Designing an antibody against a y4mF family transcriptional regulator

A serine sits in a short loop just past a helix rich in charged side chains, and the starting antibody surrounds it with hydrogen bonds and a tryptophan ring. It belongs to the target, a y4mF family transcriptional regulator from Eubacteriales. The binder is an Fv, a pair of heavy and light variable domains.

Target sequence: MLASVKNDKVKIGDNLRIVREEKSLTQEKLAEKMDVDRQTVYRMEKGNYSMETFLVATLVLKVNLQDLLPKRYVHIEAEKSESQVDNICNEIRQMPEQDQAFVVGAMQNAKEYLEFTKKQKH

Starting design: VH: QVQLVQSGGEVKKPGASVKVSCKASGYTFTDHSISWVRQAPGQGLEWMGWINPEDGNTNYEQKFQGRVTMTTDTSTGTAYMELRSLTSDDTAVYYCARKISLKGLRSRRIDGEVWGQGTTVTVSS VL: DIQLTQSPDSLAVSLGERATINCKSSQSLLYENLGISMLAWYQQKPGQPPKLLIYWASNRASGVPDRFSGSGSGTDFTLTISSLQAEDVAVYYCQQHYGLGYTFGGGTKVDIK

Modelled complex:
Amino acid sequence: MLASVKNDKVKIGDNLRIVREEKSLTQEKLAEKMDVDRQTVYRMEKGNYSMETFLVATLVLKVNLQDLLPKRYVHIEAEKSESQVDNICNEIRQMPEQDQAFVVGAMQNAKEYLEFTKKQKH
Amino acid sequence: QVQLVQSGGEVKKPGASVKVSCKASGYTFTDHSISWVRQAPGQGLEWMGWINPEDGNTNYEQKFQGRVTMTTDTSTGTAYMELRSLTSDDTAVYYCARKISLKGLRSRRIDGEVWGQGTTVTVSS
Amino acid sequence: DIQLTQSPDSLAVSLGERATINCKSSQSLLYENLGISMLAWYQQKPGQPPKLLIYWASNRASGVPDRFSGSGSGTDFTLTISSLQAEDVAVYYCQQHYGLGYTFGGGTKVDIK
């Protein structure tokens, strides 16, 4: 159990490195923002960090904790993030802009119709 | 909607400098870095560097180190790329591009990448 | 410096047939603990800026048709167009983004046979 958790810290370190690089930050710049030395950032990205260092990094990088953690630590309730509505929204976001506008317009028309039928029932 | 609109084409003599602008709109300018990429006629894509508008930090490709300066004006949402000591080898289309940003590392989602229309710089005597 | 070598330089494929483009990196682009390779594929049509097709070796960007797929890991990568369409005639580039610097491959021109 402890050995696998140490390996997870290494994975979290790699996730932190990816986030830092995607935000166009050198280790020196991140260290400056965290008010630590560059060696602290280097060790963190190798999986050697305190909870305090980790938390400061997440605040500075503005990254969600669950995005950094291996899947086995993330107990996502399937109902919300896996809903039909969420899936449809994600599909729409991946469409070309022209197609998004068409689909959103169709959804607005359907919503207006449903609101109309509610008023008629009463 | 995200847009990058670049300044118009320019004709320069060898030894001169050029400064290309890239006006960003439709997003929070400081949330994404701007990358500059050029393409000589009939040639491939060549990465020049990027700038992080949040802190002004830059990373230049070694070939351009010492000749290029990338800056931003956060009040107008505009990125600039200045290339000095021009030669005919610098004749190219210069693109700015909004660097992709992670929306969800686990879900492997990104904010879409957006490119400017390109700016043609011609260096001739 | 990470170098990317694309092959072939050009490719002619019949409509509806499969096109395969290779990209080889001089260094591993793999974050081993995550299984993520930092390689992207771009499409560029004449007179247009490049368009992102694939990121992290195998993830299709928004709006990219299912016929485009990326595979490979570490140093060897492949872009596959499963059924070539007329609108797929373009130059294709791989690009590494391992660390803070970027490199493009030399490009592969895809035409209809």

Every structure and binding effect here is a computed estimate, plausible perhaps, but never measured. Binder residues carry H: or L: for the heavy or light chain and are numbered sequentially along each, while target residues, such as that serine, Ser24, have no prefix. Each mutant is compared with the parent, the best design so far.

Mutant 1. With H:Leu105→Ala, L:Tyr31→Asn and L:Tyr98→His, the binder is predicted to hold the target far less tightly. In the parent, H:Leu105 rests against Asn15 and Asp67, L:Tyr98 grazes Arg17, and L:Tyr31 lies across Asp14, Arg17 and Ile18 while hydrogen bonding to Glu21. The mutant cannot be placed reliably, so lost coverage of the helix is only a likely explanation.

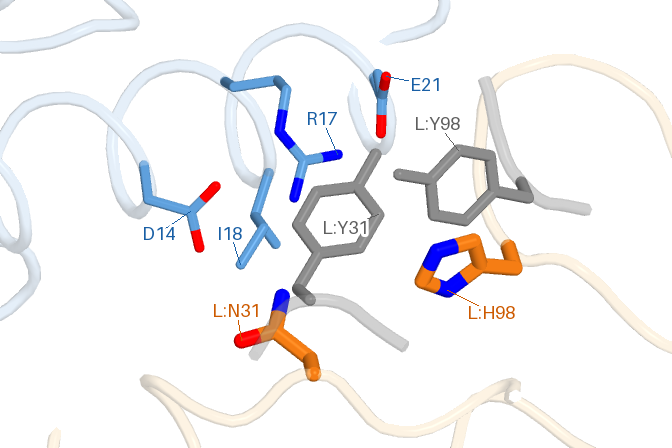
L:Tyr31→Asn and L:Tyr98→His, with old side chains in gray, new ones in orange, and target Asp14, Arg17, Ile18 and Glu21 in blue. These views use one predicted model apiece and draw its polar contacts as dashes; the description keeps to bonds found in a majority of the models.

Mutant 2. Here is the call for H:Arg106→Val with L:Leu34→Tyr: predicted binding is down. The arginine hydrogen bonds to the backbone of Gln66 and Leu69, which a valine side chain cannot do, and the leucine sits against Asp14 and Asn15. The new arrangement is uncertain, and either replacement could be responsible.

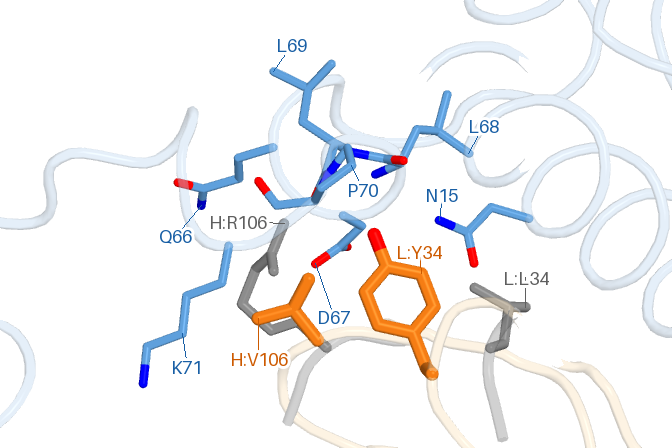
L:Leu34→Tyr and H:Arg106→Val, overlaid on the parent's pose near target Asn15, Gln66, Asp67 and Leu69.

Mutant 3. The sequence containing L:Asn33→Ser and L:Met38→Lys is predicted to bind more tightly, and becomes the parent. Where methionine touched Ile18, lysine forms a salt bridge with Glu22. The serine keeps a hydrogen bond to Asp14, adds another through its own backbone, and also bonds to Asn15. Both changes plausibly suit this polar, acidic helix face, but their contributions cannot be separated.

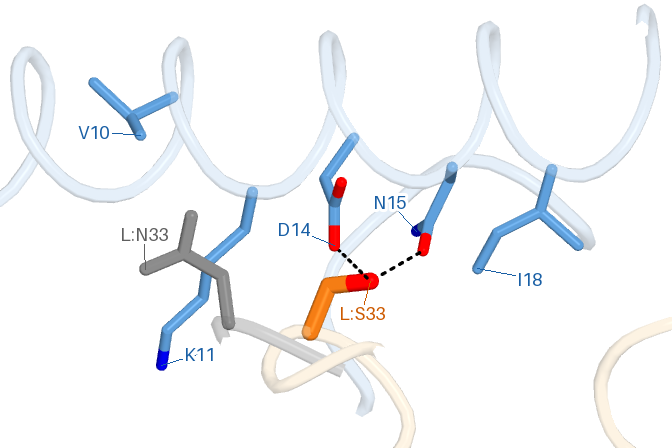
L:Asn33→Ser beside target Lys11, Asp14, Asn15 and Ile18.

Mutant 4. For H:Asn57→Gln, H:Gly112→Ser and L:Gly99→Arg, the prediction is strongly unfavorable. In the parent, H:Asn57 leans on Lys29, H:Gly112 has no lasting contact, and L:Gly99 just reaches Glu21. Arginine might seem a natural partner for that glutamate, but there may be no room for it. No dependable model of the complex emerges to settle the matter.

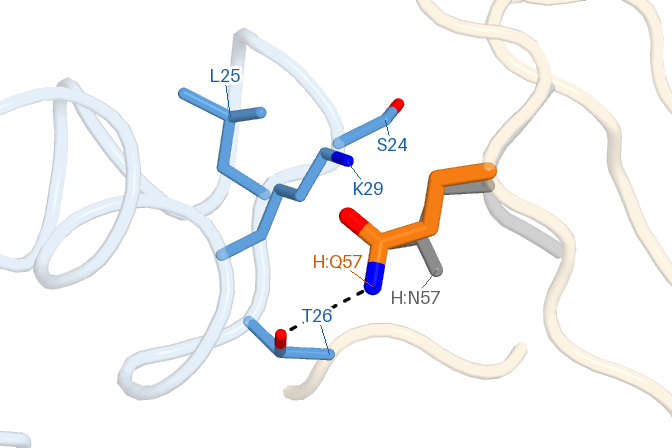
H:Asn57→Gln beside target Ser24, Leu25, Thr26 and Lys29.

Mutant 5. With H:Asp55→Phe, the modelled binder appears to hold the target about as tightly, so the parent stays. A salt bridge to Lys33 gives way to a ring lying against Leu25, Lys29 and Lys33. Lysine offers both a charged tip and a greasy stem, which may be why the two chemistries serve about equally well.

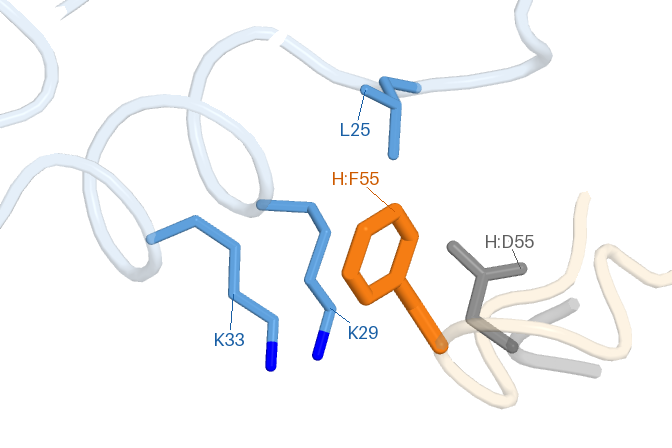
H:Asp55→Phe among target Leu25, Lys29 and Lys33.

Mutant 6. The call for H:Gly104→Arg with H:Ser107→Arg is that computed binding is down. Two positions with little or no contact gain salt bridges, H:Arg104 to Asp67 and H:Arg107 to Glu82. Meanwhile H:Asn52 loses its bond to the Ser24 backbone, and L:Ser33 loses some contact with Lys11 and Asp14. The new charge pairs may come at the expense of fit elsewhere.

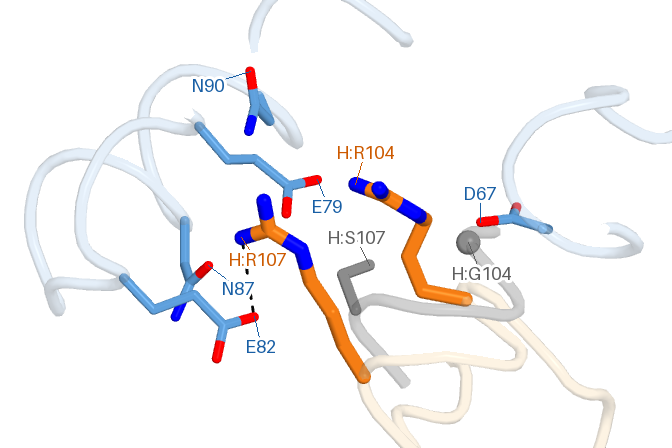
H:Gly104→Arg and H:Ser107→Arg near target Asp67, Glu79 and Glu82.

Mutant 7. The sequence containing H:Asn52→Glu, H:Leu105→Arg and L:Gly99→Asn is expected to bind far more loosely. The parent's H:Asn52 hydrogen bonds to the backbone of Lys23 and Ser24, and H:Leu105 nestles among Asn15, Ile18 and Asp67. The mutant's placement is unresolved, but glutamate lacks the amide's donor group, arginine puts charge near Ile18, and asparagine adds bulk beside Glu21. Any of these could hurt.

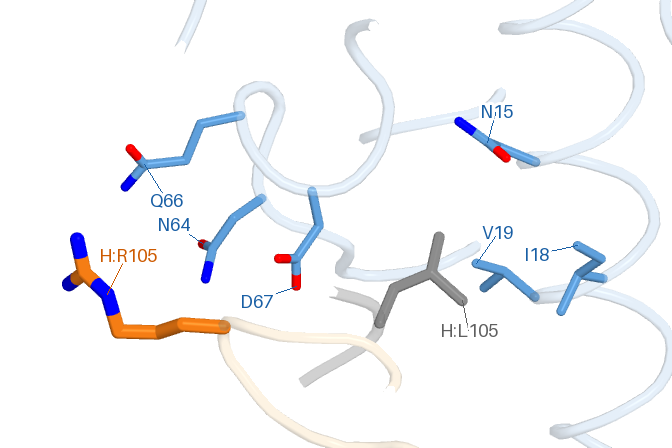
H:Leu105→Arg, overlaid on the parent's pose near target Asn15, Ile18, Val19 and Asp67.

Mutant 8. H:Arg109→Tyr is computed to be unfavorable for binding. It removes a positive charge close to Arg93 and sets a ring against Asn90 and Gln94, which looks sensible locally. Across the interface, however, L:Tyr31 no longer presses against Glu21 and L:Ser33 loses some contact with Lys11 and Asp14. Those distant losses may contribute.

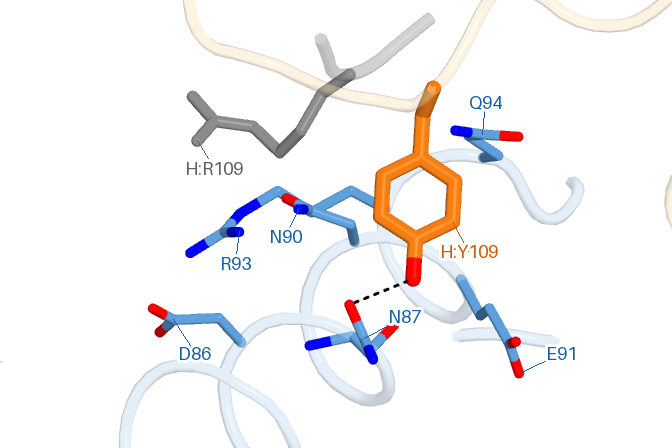
H:Arg109→Tyr near target Asn90, Arg93 and Gln94.

Mutant 9. With H:Asp55→Thr, H:Ile110→Pro and L:Tyr98→Ile, predicted binding is about as tight, and the parent stays. Threonine trades the Lys33 salt bridge for contact with Leu25, proline gives up a faint touch on Gln94, and isoleucine drops a hydrogen bond to Arg17. The binder shifts, and new hydrogen bonds from H:Asn57 to Thr26 and H:Leu102 to Glu22 may compensate.

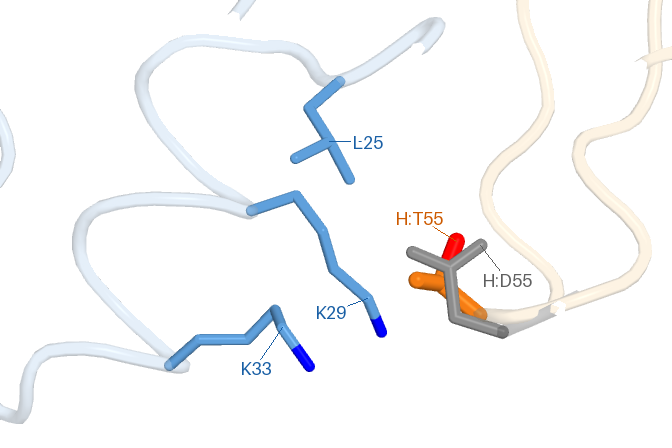
H:Asp55→Thr, with the parent overlaid on the new pose, near target Leu25, Lys29 and Lys33.

Mutant 10. Here is the call for H:Asn52→Ser, H:Ile100→Val and L:Ser33→Asn: predicted binding is sharply down. The shorter H:Ser52 loses the hydrogen bonds to the Lys23 and Ser24 backbone. H:Val100 skims Glu22 as isoleucine did, while L:Asn33 still bonds to Asp14 but not Asn15. Losing H:Asn52, as in mutant 7, is a likely cause, though it is not isolated.

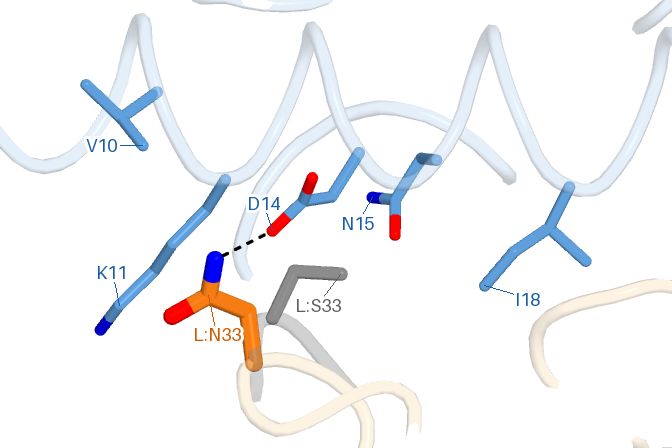
L:Ser33→Asn beside target Val10, Lys11, Asp14 and Asn15.

Mutant 11. The sequence containing H:Asn57→Tyr, H:Asp111→Gly and L:His97→Ser is modelled as binding more loosely. Tyrosine adds Thr26 to the existing Lys29 contact, glycine comes just within reach of Glu97, and serine loses a marginal contact with Glu22. H:Asn52 also lets go of Ser24, suggesting that the nearby ring, or a more flexible heavy-chain loop, disturbs the fit.

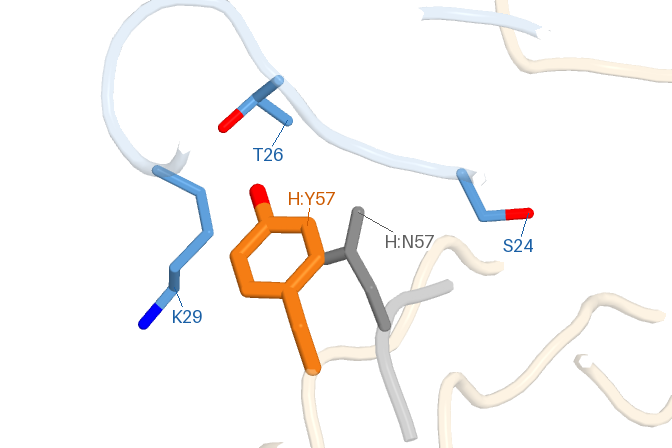
H:Asn57→Tyr beside target Ser24, Thr26 and Lys29.

Mutant 12. For H:Ser33→Ala, H:Arg109→Thr and L:Gly99→Lys, the predicted effect is strongly unfavorable. Alanine lacks the hydroxyl that bonded to Ser24. Lysine presses against Glu21 without forming a salt bridge, and neighboring L:Tyr98 loses its bond to Arg17. Threonine removes the like charge near Arg93, but any relief is apparently outweighed.

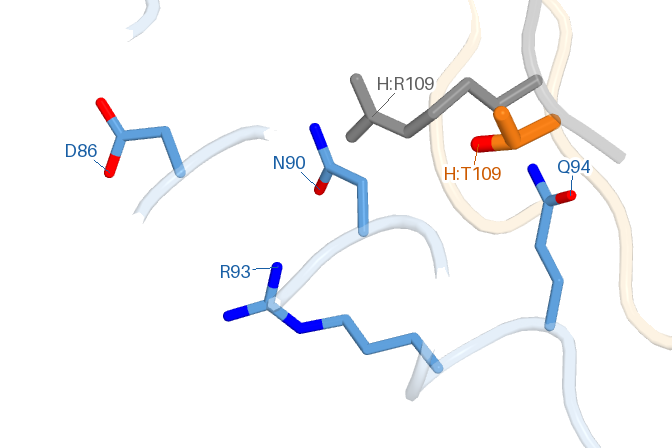
H:Arg109→Thr near target Asp86, Asn90, Arg93 and Gln94.

Mutant 13. With H:Ser107→Ala and L:Tyr31→Leu, the binder is expected to hold on far less tightly. Tyrosine covered Arg17, Ile18 and Glu21 and hydrogen bonded to the last, whereas leucine keeps only Ile18, and the binder shifts. H:107 has little contact either way, so the missing ring and hydroxyl are the likelier cause.

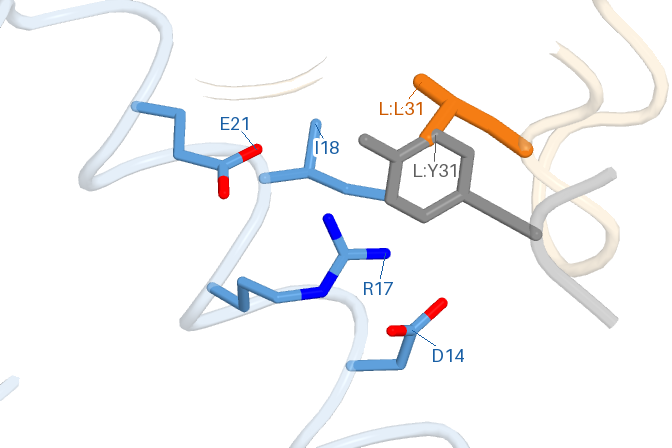
L:Tyr31→Leu against target Asp14, Arg17, Ile18 and Glu21.

Mutant 14. The call for H:Asp55→Phe, H:Arg106→Ser and L:His97→Asp is that predicted binding is up, and all three pass into the new parent. Phenylalanine again swaps the salt bridge for contact with Leu25, Lys29 and Lys33. Where arginine reached the Leu69 backbone, serine bonds to Asp67 through both side chain and backbone. L:Asp97 loses histidine's slight contact with Glu22. Since phenylalanine alone was neutral, the gain probably needs at least one of the other replacements.

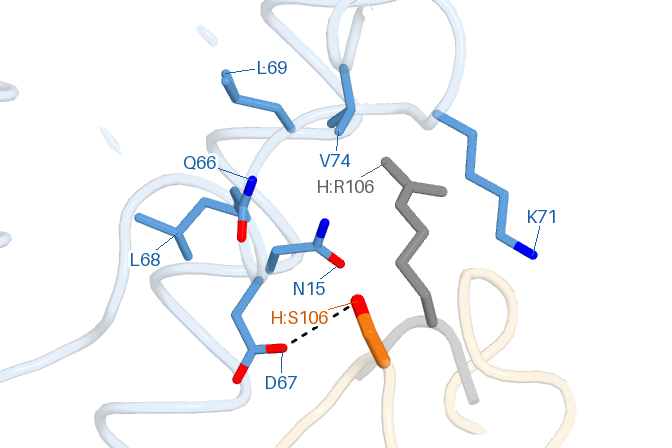
H:Arg106→Ser near target Gln66, Asp67 and Leu69.

Mutant 15. The sequence containing L:Ser33→Asn is predicted to bind more tightly, and becomes the parent. The restored asparagine keeps serine's hydrogen bonds to Asp14 and Asn15 and adds one to the Lys11 backbone, plausibly through its longer reach. In the starting design and mutant 10 it bonded only to Asp14, so its value seems to depend on its surroundings.

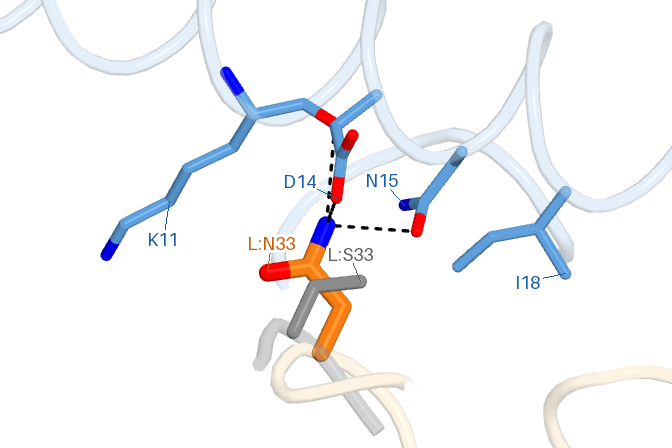
L:Ser33→Asn beside target Lys11, Asp14, Asn15 and Ile18.

Mutant 16. L:Gly99→Thr is modelled as unfavorable for binding. Threonine loses glycine's light touch on Glu21, and both neighbors suffer: L:Tyr98 loses its bond to Arg17, and L:Leu100 comes away from Ser24 and Leu25. Alongside the arginine, asparagine and lysine mutants, this suggests that the loop needs glycine's small size or backbone freedom.

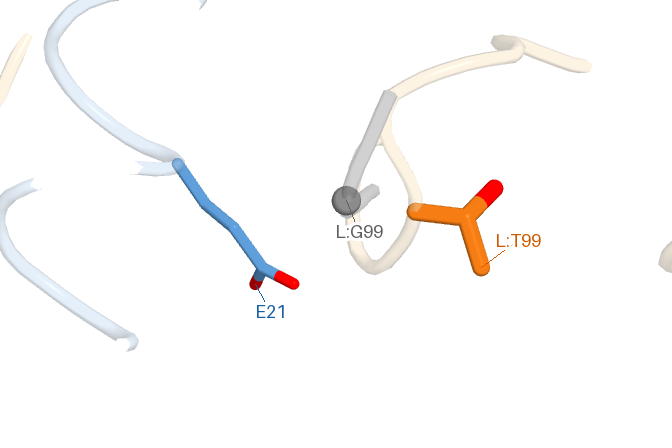
L:Gly99→Thr beside target Glu21.

Mutant 17. With H:Arg109→Asp and L:Leu34→Ile, the binder is predicted to hold about as tightly, and the parent stays. H:109 has no persistent contact before or after, and isoleucine meets Ile18 as leucine did. H:Leu105 and H:Ser106 lose their hydrogen bonds to Asp67, perhaps offset by new contacts from H:Leu105 to Ile18 and L:Tyr31 to Glu22.

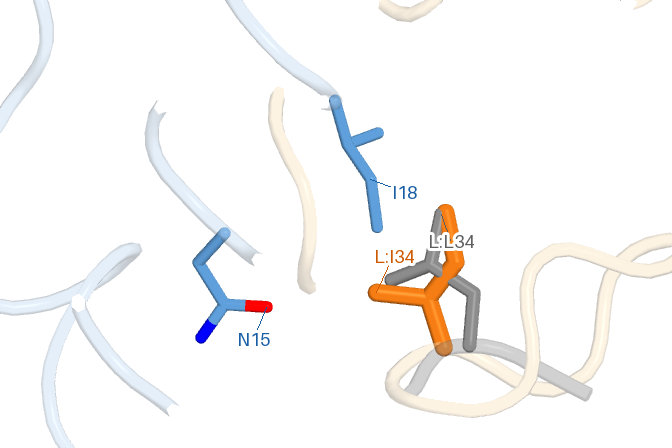
L:Leu34→Ile beside target Asn15 and Ile18.

The best design overall is mutant 15, which differs from the start by H:Asp55→Phe, H:Arg106→Ser, L:Met38→Lys and L:His97→Asp. Its predicted binding is far better than the starting design's, and its interface is modelled with confidence.

Final design: VH: QVQLVQSGGEVKKPGASVKVSCKASGYTFTDHSISWVRQAPGQGLEWMGWINPEFGNTNYEQKFQGRVTMTTDTSTGTAYMELRSLTSDDTAVYYCARKISLKGLSSRRIDGEVWGQGTTVTVSS VL: DIQLTQSPDSLAVSLGERATINCKSSQSLLYENLGISKLAWYQQKPGQPPKLLIYWASNRASGVPDRFSGSGSGTDFTLTISSLQAEDVAVYYCQQDYGLGYTFGGGTKVDIK

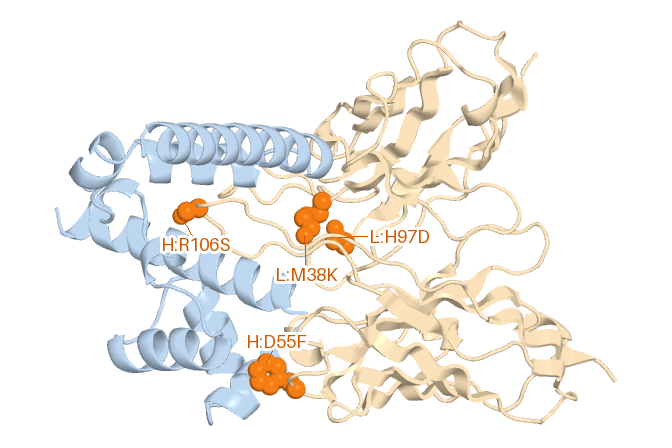
The final complex, with the target pale blue, the binder pale orange, and side chains that differ from the start as orange spheres.

So what does this target want? Around the Ser24 loop, the predictions favor compact, neutral hydrogen bonders at H:Ser33, H:Asn52 and H:Asn57, flanked by the nonpolar bulk of H:Trp50 and L:Leu100. Along the preceding helix, they favor tyrosine at L:31 for Ile18 and Glu21, an amide at L:33 in the final setting, leucine or isoleucine at L:34, and a positive charge at L:38 facing Glu22. Many of these preferences are inferred from replacements made together.

Toward the edges, the favored design pairs H:Glu54 with Lys62 and meets Asp67 with leucine at H:105 and a small hydroxyl side chain at H:106, while H:55 accepts either an acid or a ring. The predictions argue against replacing L:Gly99, giving up H:Asn52 or L:Tyr31, and adding large side chains to reach outlying residues such as Glu82 and Asn90, where new contacts come with losses at the main site.